Client: The target is the FlgN protein: MKEQLKDVMVKEYRALKELLESLDRQHELYLKNDIFQLEDIVKTIESNNRVIAELEVERRKITGANSMNEIVRAFEDEELENNYRNIKRLLQEIKVQKESNELLFRQGLVFTNRILNIFSPNKNLKTYNSLGRIGK

The starting nanobody is: QVQLVESGGGLVQPGGSLRLSCAASRSFRIILYKGWYRQAPGKERESVASHFKDGSKFYADSVKGRFTISRDNAKNTVYLQMNSLKPEDTAVYYCTTGEGIFEDLSWGQGTQVTVSS

Here is the predicted structure of the unmutated complex.
Amino acid sequence: MKEQLKDVMVKEYRALKELLESLDRQHELYLKNDIFQLEDIVKTIESNNRVIAELEVERRKITGANSMNEIVRAFEDEELENNYRNIKRLLQEIKVQKESNELLFRQGLVFTNRILNIFSPNKNLKTYNSLGRIGK
Amino acid sequence: QVQLVESGGGLVQPGGSLRLSCAASRSFRIILYKGWYRQAPGKERESVASHFKDGSKFYADSVKGRFTISRDNAKNTVYLQMNSLKPEDTAVYYCTTGEGIFEDLSWGQGTQVTVSS
């Protein structure tokens, strides 16, 4: 049981890291307004979530109805405690990145409108880009 | 704290059907995991069906093709449709929810399902 739990936690940690990497990439793509790659990264994130759900089901087959806090306390195993702590930290990072991406999505609509205004013949207003240059 | 109330249990003949319902006191829109566990006499609780926020669904091998989990977010209710019931499906069925990965589950009080002729 303990070794099976450690194995699934390592796999779940890796899957969560892949999700975070996908969310980081999504953030970059929102900043670039790269519509084509945004469609691709959504599919990758959906796949990341399915893998995580599969692993969570597998983890629950190992732990049964017991809570992770009870199991970590009962085993008194430093590696298991470290794995659990690292997963909790990673979950918090994922939460923060998801919230940031949602904000950028809403701002992306505003940014797109400002870009269209820059290319309008009736408007020539300064904007800031990531390079700190005026684009006209 | 989420409050969970199960209903729909009862006595049914082998081959029969039942639909379990579980109403939650908090919005399912913020709940990551919803599911059903069961506990037969003298056995440990086991996961029967799971429904994740992203739409993924999972079933125990012993119930695949016979049981279907679904949800109604407007009613904050999760369902378990149980078809082709067998005597070995006799158990107390518990509704469960979790707000996050590796989080402790909230549990309902359970509803008895008995499959007997």

Consultant: Every structure and change in binding discussed here is a computed prediction, not a measurement.

Client: The first candidate carries S50I in CDR2, where the binder's Ser50 only grazes the target's Val57. What happens?

Consultant: It is predicted to impair binding severely, and the nanobody cannot be placed reliably on the target. A branched side chain may need more room than serine leaves, though there are no contacts to confirm that. The starting design remains the parent.

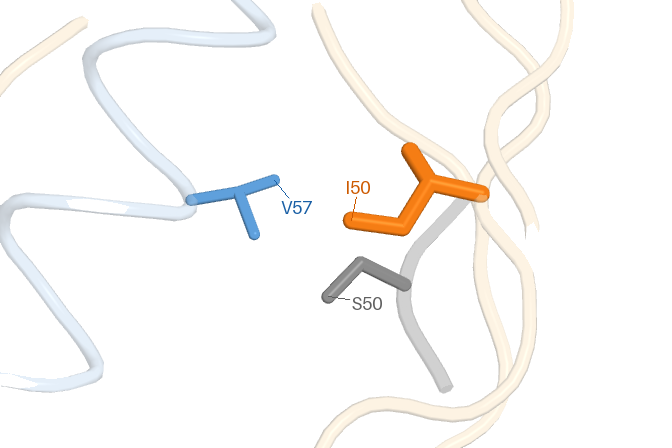
S50I beside target Val57, with the old side chain in gray, the new one in orange and target residues in blue. The close-ups each come from a single predicted structure, whose polar contacts are dashed; the text follows the consensus of the predictions, so the two can differ.

Client: What about S50V at that same spot, together with F102Y in CDR3? The binder's Phe102 nestles among target Met9, Glu12, Arg59, Met68, Tyr84 and Ile87, and its backbone hydrogen-bonds to Glu56.

Consultant: The pair ranks worse than the parent and is dropped. No dependable binding arrangement emerges, so this candidate alone cannot tell us which mutation is responsible.

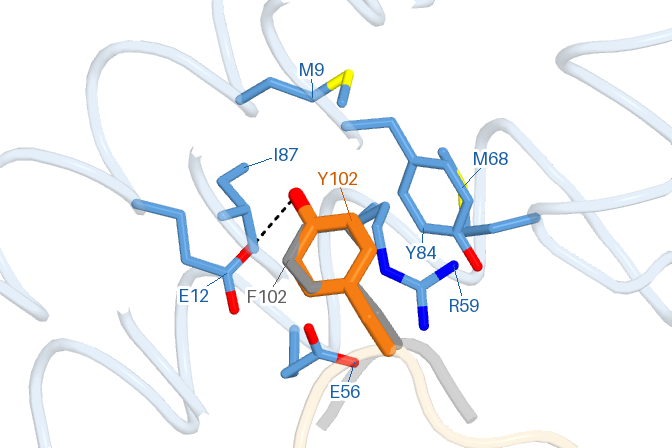
F102Y among target Met9, Glu12, Glu56, Arg59, Met68, Tyr84 and Ile87.

Client: The binder's Phe58, in CDR2, lies against target Ala53, Glu54 and Val57. How does F58Y fare?

Consultant: Predicted binding is greatly diminished, and the nanobody's position becomes uncertain. Tyrosine adds only a hydroxyl, so perhaps that group finds neither space nor a hydrogen-bond partner where the ring meets the target helix.

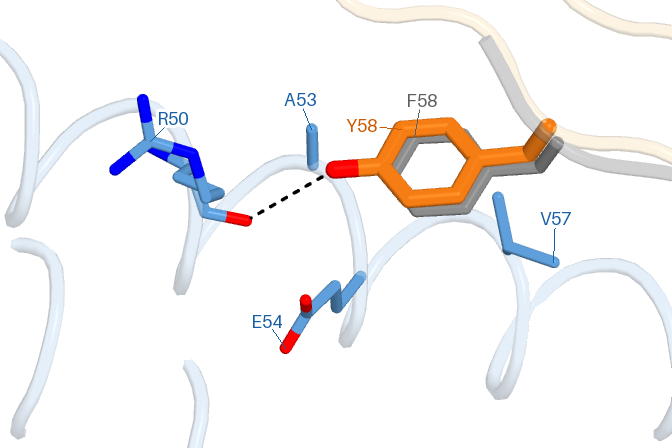
F58Y near target Arg50, Ala53, Glu54 and Val57.

Client: Suppose S50Y, beside target Val57, is combined with I101V. The binder's Ile101, in CDR3, contacts target Ile52, Glu56 and Leu91.

Consultant: That is predicted to destabilize the complex, with no trustworthy structure to inspect. Tyrosine might crowd position 50, and valine, one carbon shorter than isoleucine, might fill its site less well. The two effects cannot be separated.

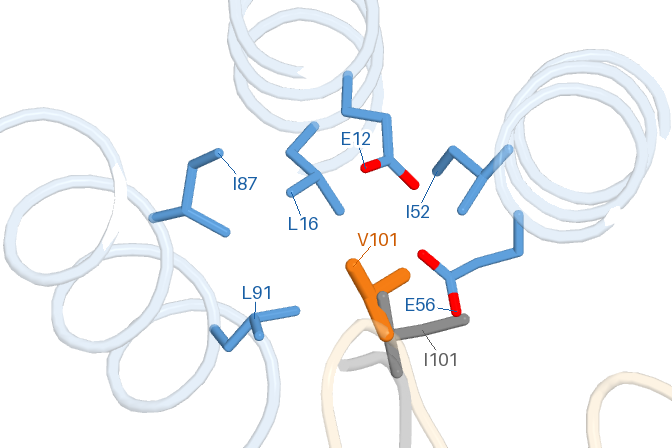
I101V with nearby target residues, including Ile52, Glu56 and Leu91.

Client: Next, D54G is paired with F102Y. The binder's Asp54, in CDR2, rests against target Asn49, while Phe102 occupies the pocket that includes target Glu12.

Consultant: This candidate is predicted to improve binding and becomes the parent, so both mutations carry forward. Gly54 makes no lasting target contact. Tyr102 keeps the phenylalanine's neighbors and its backbone bond to target Glu56, and adds a hydrogen bond to Glu12. A hydroxyl plausibly suits a largely hydrophobic pocket that also offers a carboxylate, but neither mutation appears alone, so neither can claim the gain. The result does cast suspicion on S50V in the earlier pairing.

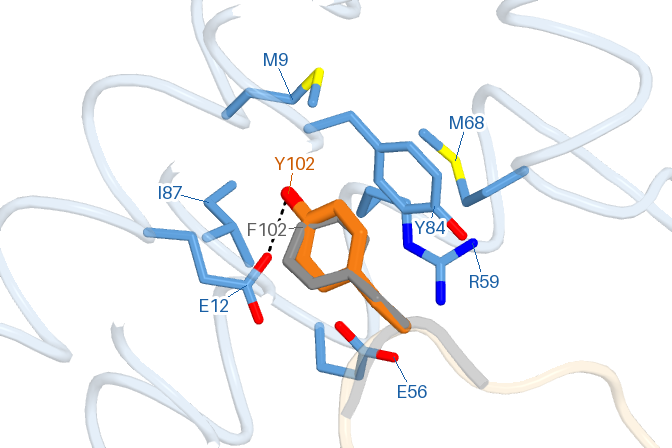
F102Y surrounded by target Met9, Glu12, Glu56, Arg59, Met68, Tyr84 and Ile87.

Client: What do F52A and G100N do to this parent? In CDR2, Phe52 covers target Ala53, Glu56 and Val57, and in CDR3, Gly100 just brushes target Arg60.

Consultant: They are predicted to be very damaging. The nanobody shifts, leaving Ala52 against target Ala53 and Glu54, and Asn100 faintly touching Glu56. Binder Leu32 picks up target Ala53, and binder Tyr33 picks up Val57 and Arg60. However, binder Phe58 loses Ala53 and Glu54, and binder Asp104 loses Ser67. Removing the large ring probably takes away a support, although replacing a flexible glycine could also matter.

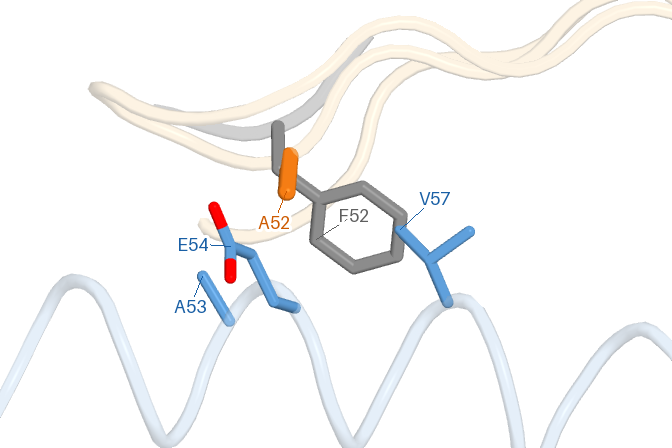
F52A near target Ala53, Glu54 and Val57, with the old binder laid onto the new pose.

Client: How about S56N and F58D, both in CDR2? Ser56 skims target Arg50 and Ala53, and Phe58 has its ring on Ala53, Glu54 and Val57.

Consultant: The candidate ranks worse. Asn56 touches target Arg50, Ala53 and Glu54 only lightly. Asp58 keeps Val57 and forms a salt bridge with target Lys61, and binder Tyr33 gains contact with Arg60. The new charge pair apparently does not repay the lost ring packing, though S56N may share the cost.

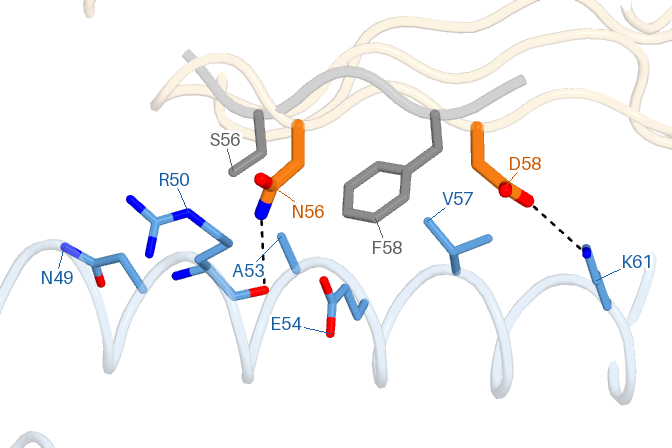
F58D and S56N with target Asn49, Arg50, Ala53, Glu54, Val57 and Lys61.

Client: And F52L with I101R? These replace the ring over target Ala53, Glu56 and Val57, and the isoleucine against Ile52, Glu56 and Leu91.

Consultant: Together they are predicted to diminish binding sharply, and no reliable placement is found. Leucine lacks the ring's broad face, and arginine brings charge into a partly hydrophobic site. Either could be the cause.

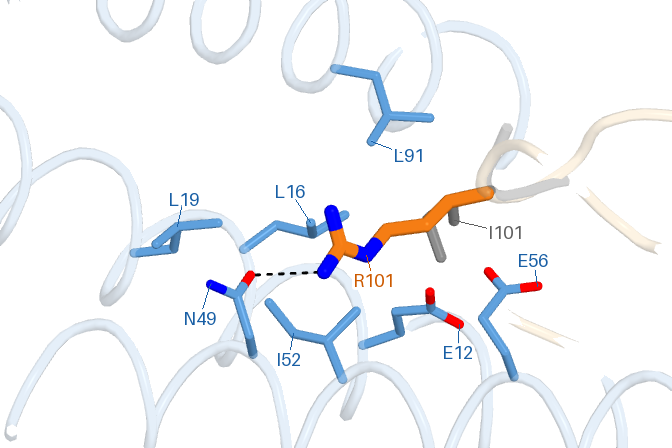
I101R with target Glu12, Leu16, Leu19, Asn49, Ile52, Glu56 and Leu91.

Client: Another candidate combines I101V with Y102N, changing that same isoleucine and the neighboring tyrosine, which fills the pocket and bonds to target Glu12.

Consultant: It ranks far worse than the parent, without a credible bound structure. Asparagine can form hydrogen bonds, but it is probably too short and polar to replace an aromatic ring here. I101V may add to the loss.

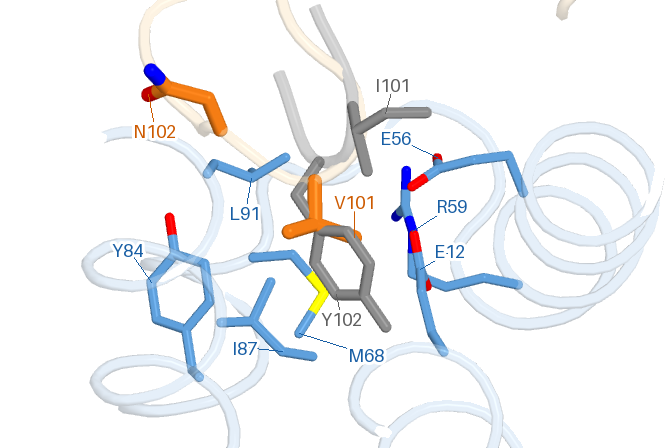
Y102N and I101V with target Glu12, Glu56, Arg59, Met68, Tyr84, Ile87 and Leu91.

Client: What does S56V do alone, given the serine's light touch on target Arg50 and Ala53?

Consultant: It is predicted to impair binding. Val56 sits more firmly against both residues, but binder Tyr102 trades its backbone hydrogen bond to target Glu56 for simple packing, and binder Leu105 loses target Arg60. A closer fit in CDR2 seems to come at the expense of CDR3.

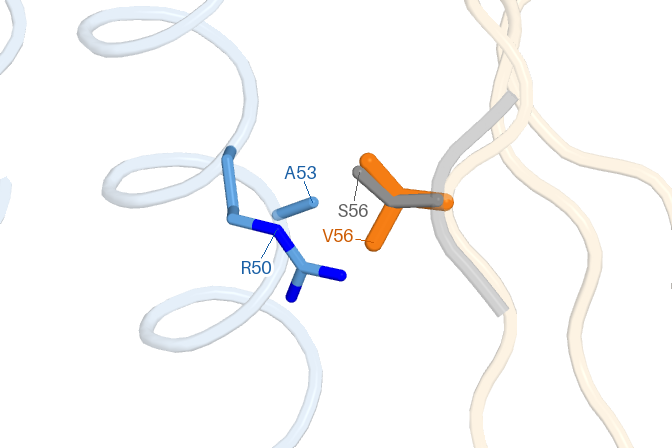
S56V beside target Arg50 and Ala53.

Client: In CDR1, the binder's Leu32 has no consistent contact with the target. What comes of L32Y?

Consultant: It is predicted to boost binding greatly, and it joins D54G and F102Y in the new parent. Tyr32 just reaches target Ile52, Ala53 and Glu56. The gain belongs to this single mutation, but such faint contacts do not explain its size. The ring might cover the edge of the interface or steady the neighboring loops.

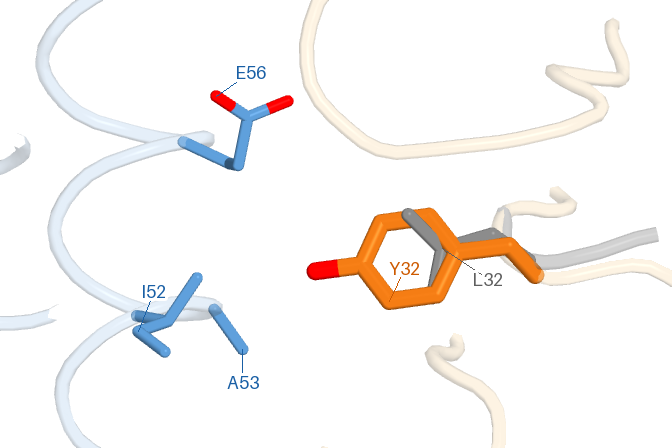
L32Y near target Ile52, Ala53 and Glu56.

Client: From there, what about F58N with G98S? Phe58 still meets target Ala53, Glu54 and Val57, while Gly98, in CDR3, has no regular target partner.

Consultant: The pair is predicted to destabilize the complex. Asn58 retains only Val57, and Ser98 finds no steady partner either. Farther away, the binder's framework Arg45 loses target Ala65, binder Ile101 loses Ile52, and binder Tyr102 loses its backbone bond to Glu56. This suggests a loosening across the interface.

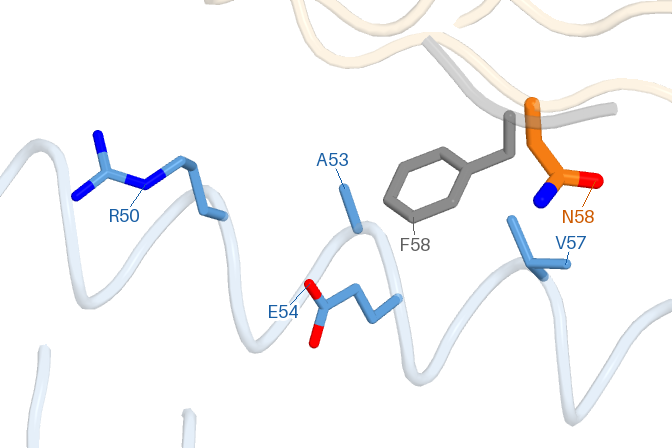
F58N with target Arg50, Ala53, Glu54 and Val57.

Client: How does F58V do on that same target patch?

Consultant: It ranks worse than the parent. Val58 reaches only target Val57, and binder Arg45 again parts from Ala65. Being hydrophobic seems insufficient here, as valine cannot span the helix surface the way a ring can.

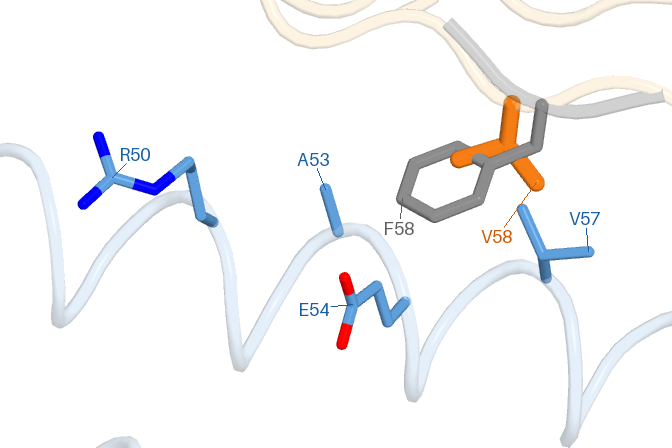
F58V with target Arg50, Ala53, Glu54 and Val57.

Client: In CDR3, Asp104 contacts target Ser67, and Leu105 leans on target Arg60. What happens with D104G and L105F?

Consultant: They are predicted to impair binding heavily, leaving the bound arrangement in doubt. Glycine may make the loop too flexible, or phenylalanine may fit poorly against the arginine. Neither idea is tested separately.

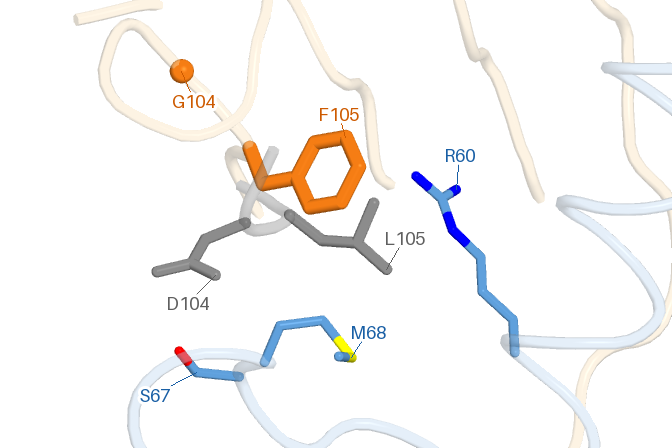
L105F and D104G near target Arg60, Ser67 and Met68, with the variant laid onto the parent's pose.

Client: What if F58N is made by itself, replacing the ring on target Ala53, Glu54 and Val57?

Consultant: It is predicted to be severely damaging. Asn58 holds only Val57, and binder Arg45, Ile101 and Tyr102 lose the same interactions as they do with G98S present. F58N is therefore enough to cause those losses. The contacts do not explain why the penalty is larger without G98S.

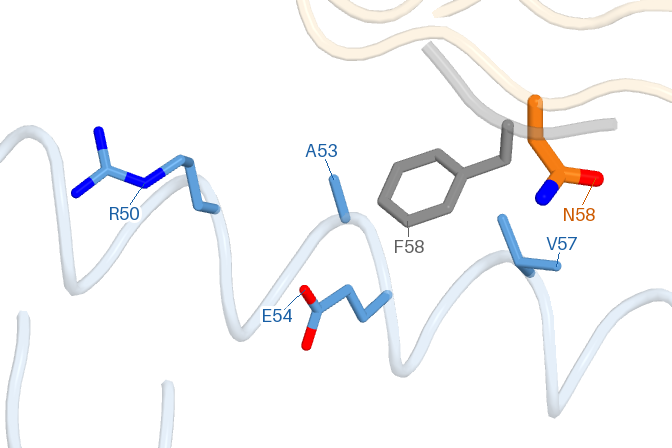
F58N beside target Arg50, Ala53, Glu54 and Val57.

Client: And if that same F58N is paired with E103S? The binder's Glu103, in CDR3, makes only glancing contact with target Arg60.

Consultant: This candidate ranks far worse as well. Asn58 again keeps just Val57, Ser103 has no persistent contact, and binder Leu105 comes away from target Arg60. Given the result for F58N alone, the missing ring is the likely main cause.

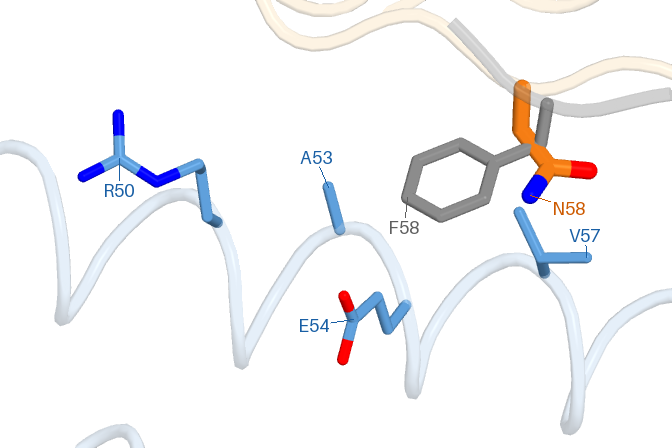
F58N near target Arg50, Ala53, Glu54 and Val57.

Client: What about E103S alone, changing only the glutamate that grazes target Arg60?

Consultant: It is predicted to be tolerated, ranking about level with the parent, and is not carried forward. Ser103 does not engage the target. Although glutamate and arginine carry opposite charges, their marginal contact appears to contribute little.

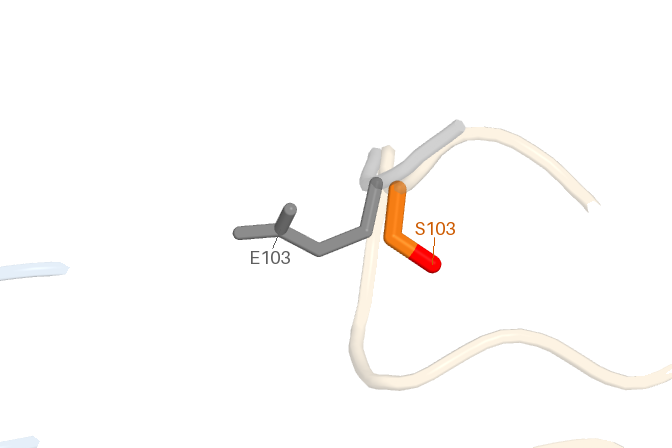
E103S, with no target residue close enough to be drawn.

Client: Consider Y33Q with I101K. In CDR1, Tyr33 rests on target Arg60, while Ile101 meets target Ile52, Glu56 and Leu91.

Consultant: The combination is predicted to destabilize the complex greatly. The nanobody shifts, Gln33 only brushes target Glu56 and Arg60, and binder Arg45 loses Ala65. Lys101 lies among target Leu16, Ile52 and Leu91, with no salt bridge. Placing a charge among hydrophobic side chains is probably costly, but so may be the loss of the tyrosine ring.

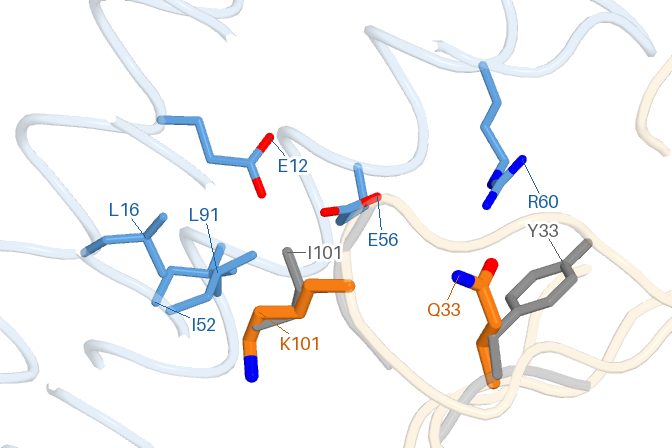
I101K and Y33Q with target Glu12, Leu16, Ile52, Glu56, Arg60 and Leu91.

Client: Which design comes out best overall?

Consultant: The one carrying L32Y, D54G and F102Y, which ranks far better than the start and has a confidently predicted interface. Its sequence is: QVQLVESGGGLVQPGGSLRLSCAASRSFRIIYYKGWYRQAPGKERESVASHFKGGSKFYADSVKGRFTISRDNAKNTVYLQMNSLKPEDTAVYYCTTGEGIYEDLSWGQGTQVTVSS

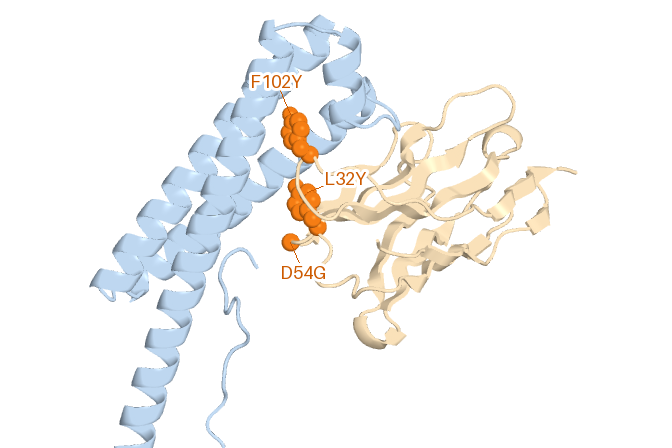
The final complex, with the target in pale blue, the binder in pale orange and the side chains that differ from the start as orange spheres.

Client: So what does this target want from a binder?

Consultant: The predictions favor aromatic and hydrophobic side chains fitted closely to its helices. Binder Tyr102 fills the pocket of target Met9, Glu12, Arg59, Met68, Tyr84 and Ile87, hydrogen-bonding to Glu12 and, through its backbone, to Glu56. Next to it, Ile101 supplies an uncharged side chain for target Ile52 and Leu91. Binder Phe52 and Phe58 cover the helix around target Ala53 and Val57. The case for phenylalanine is clearest at 58, where tyrosine, valine and asparagine each rank worse on their own.

Around that core, the best design keeps binder Tyr33 and Leu105 on target Arg60, Asp104 on target Ser67, and Arg45 and Trp107 on target Ala65. Tyrosine is strongly favored at binder position 32, glycine at 54 is supported only alongside Tyr102, and position 103 accepts serine.

The predictions argue against replacing Phe58 or putting valine at 56. They also disfavor enlarging Ser50, shrinking the aromatic residues at 33, 52 or 102, placing a positive charge at 101, and combining D104G with L105F, though most of that evidence comes from paired mutations. A new local contact, even a salt bridge, is no guarantee of better predicted binding when established packing or hydrogen bonds are lost in exchange.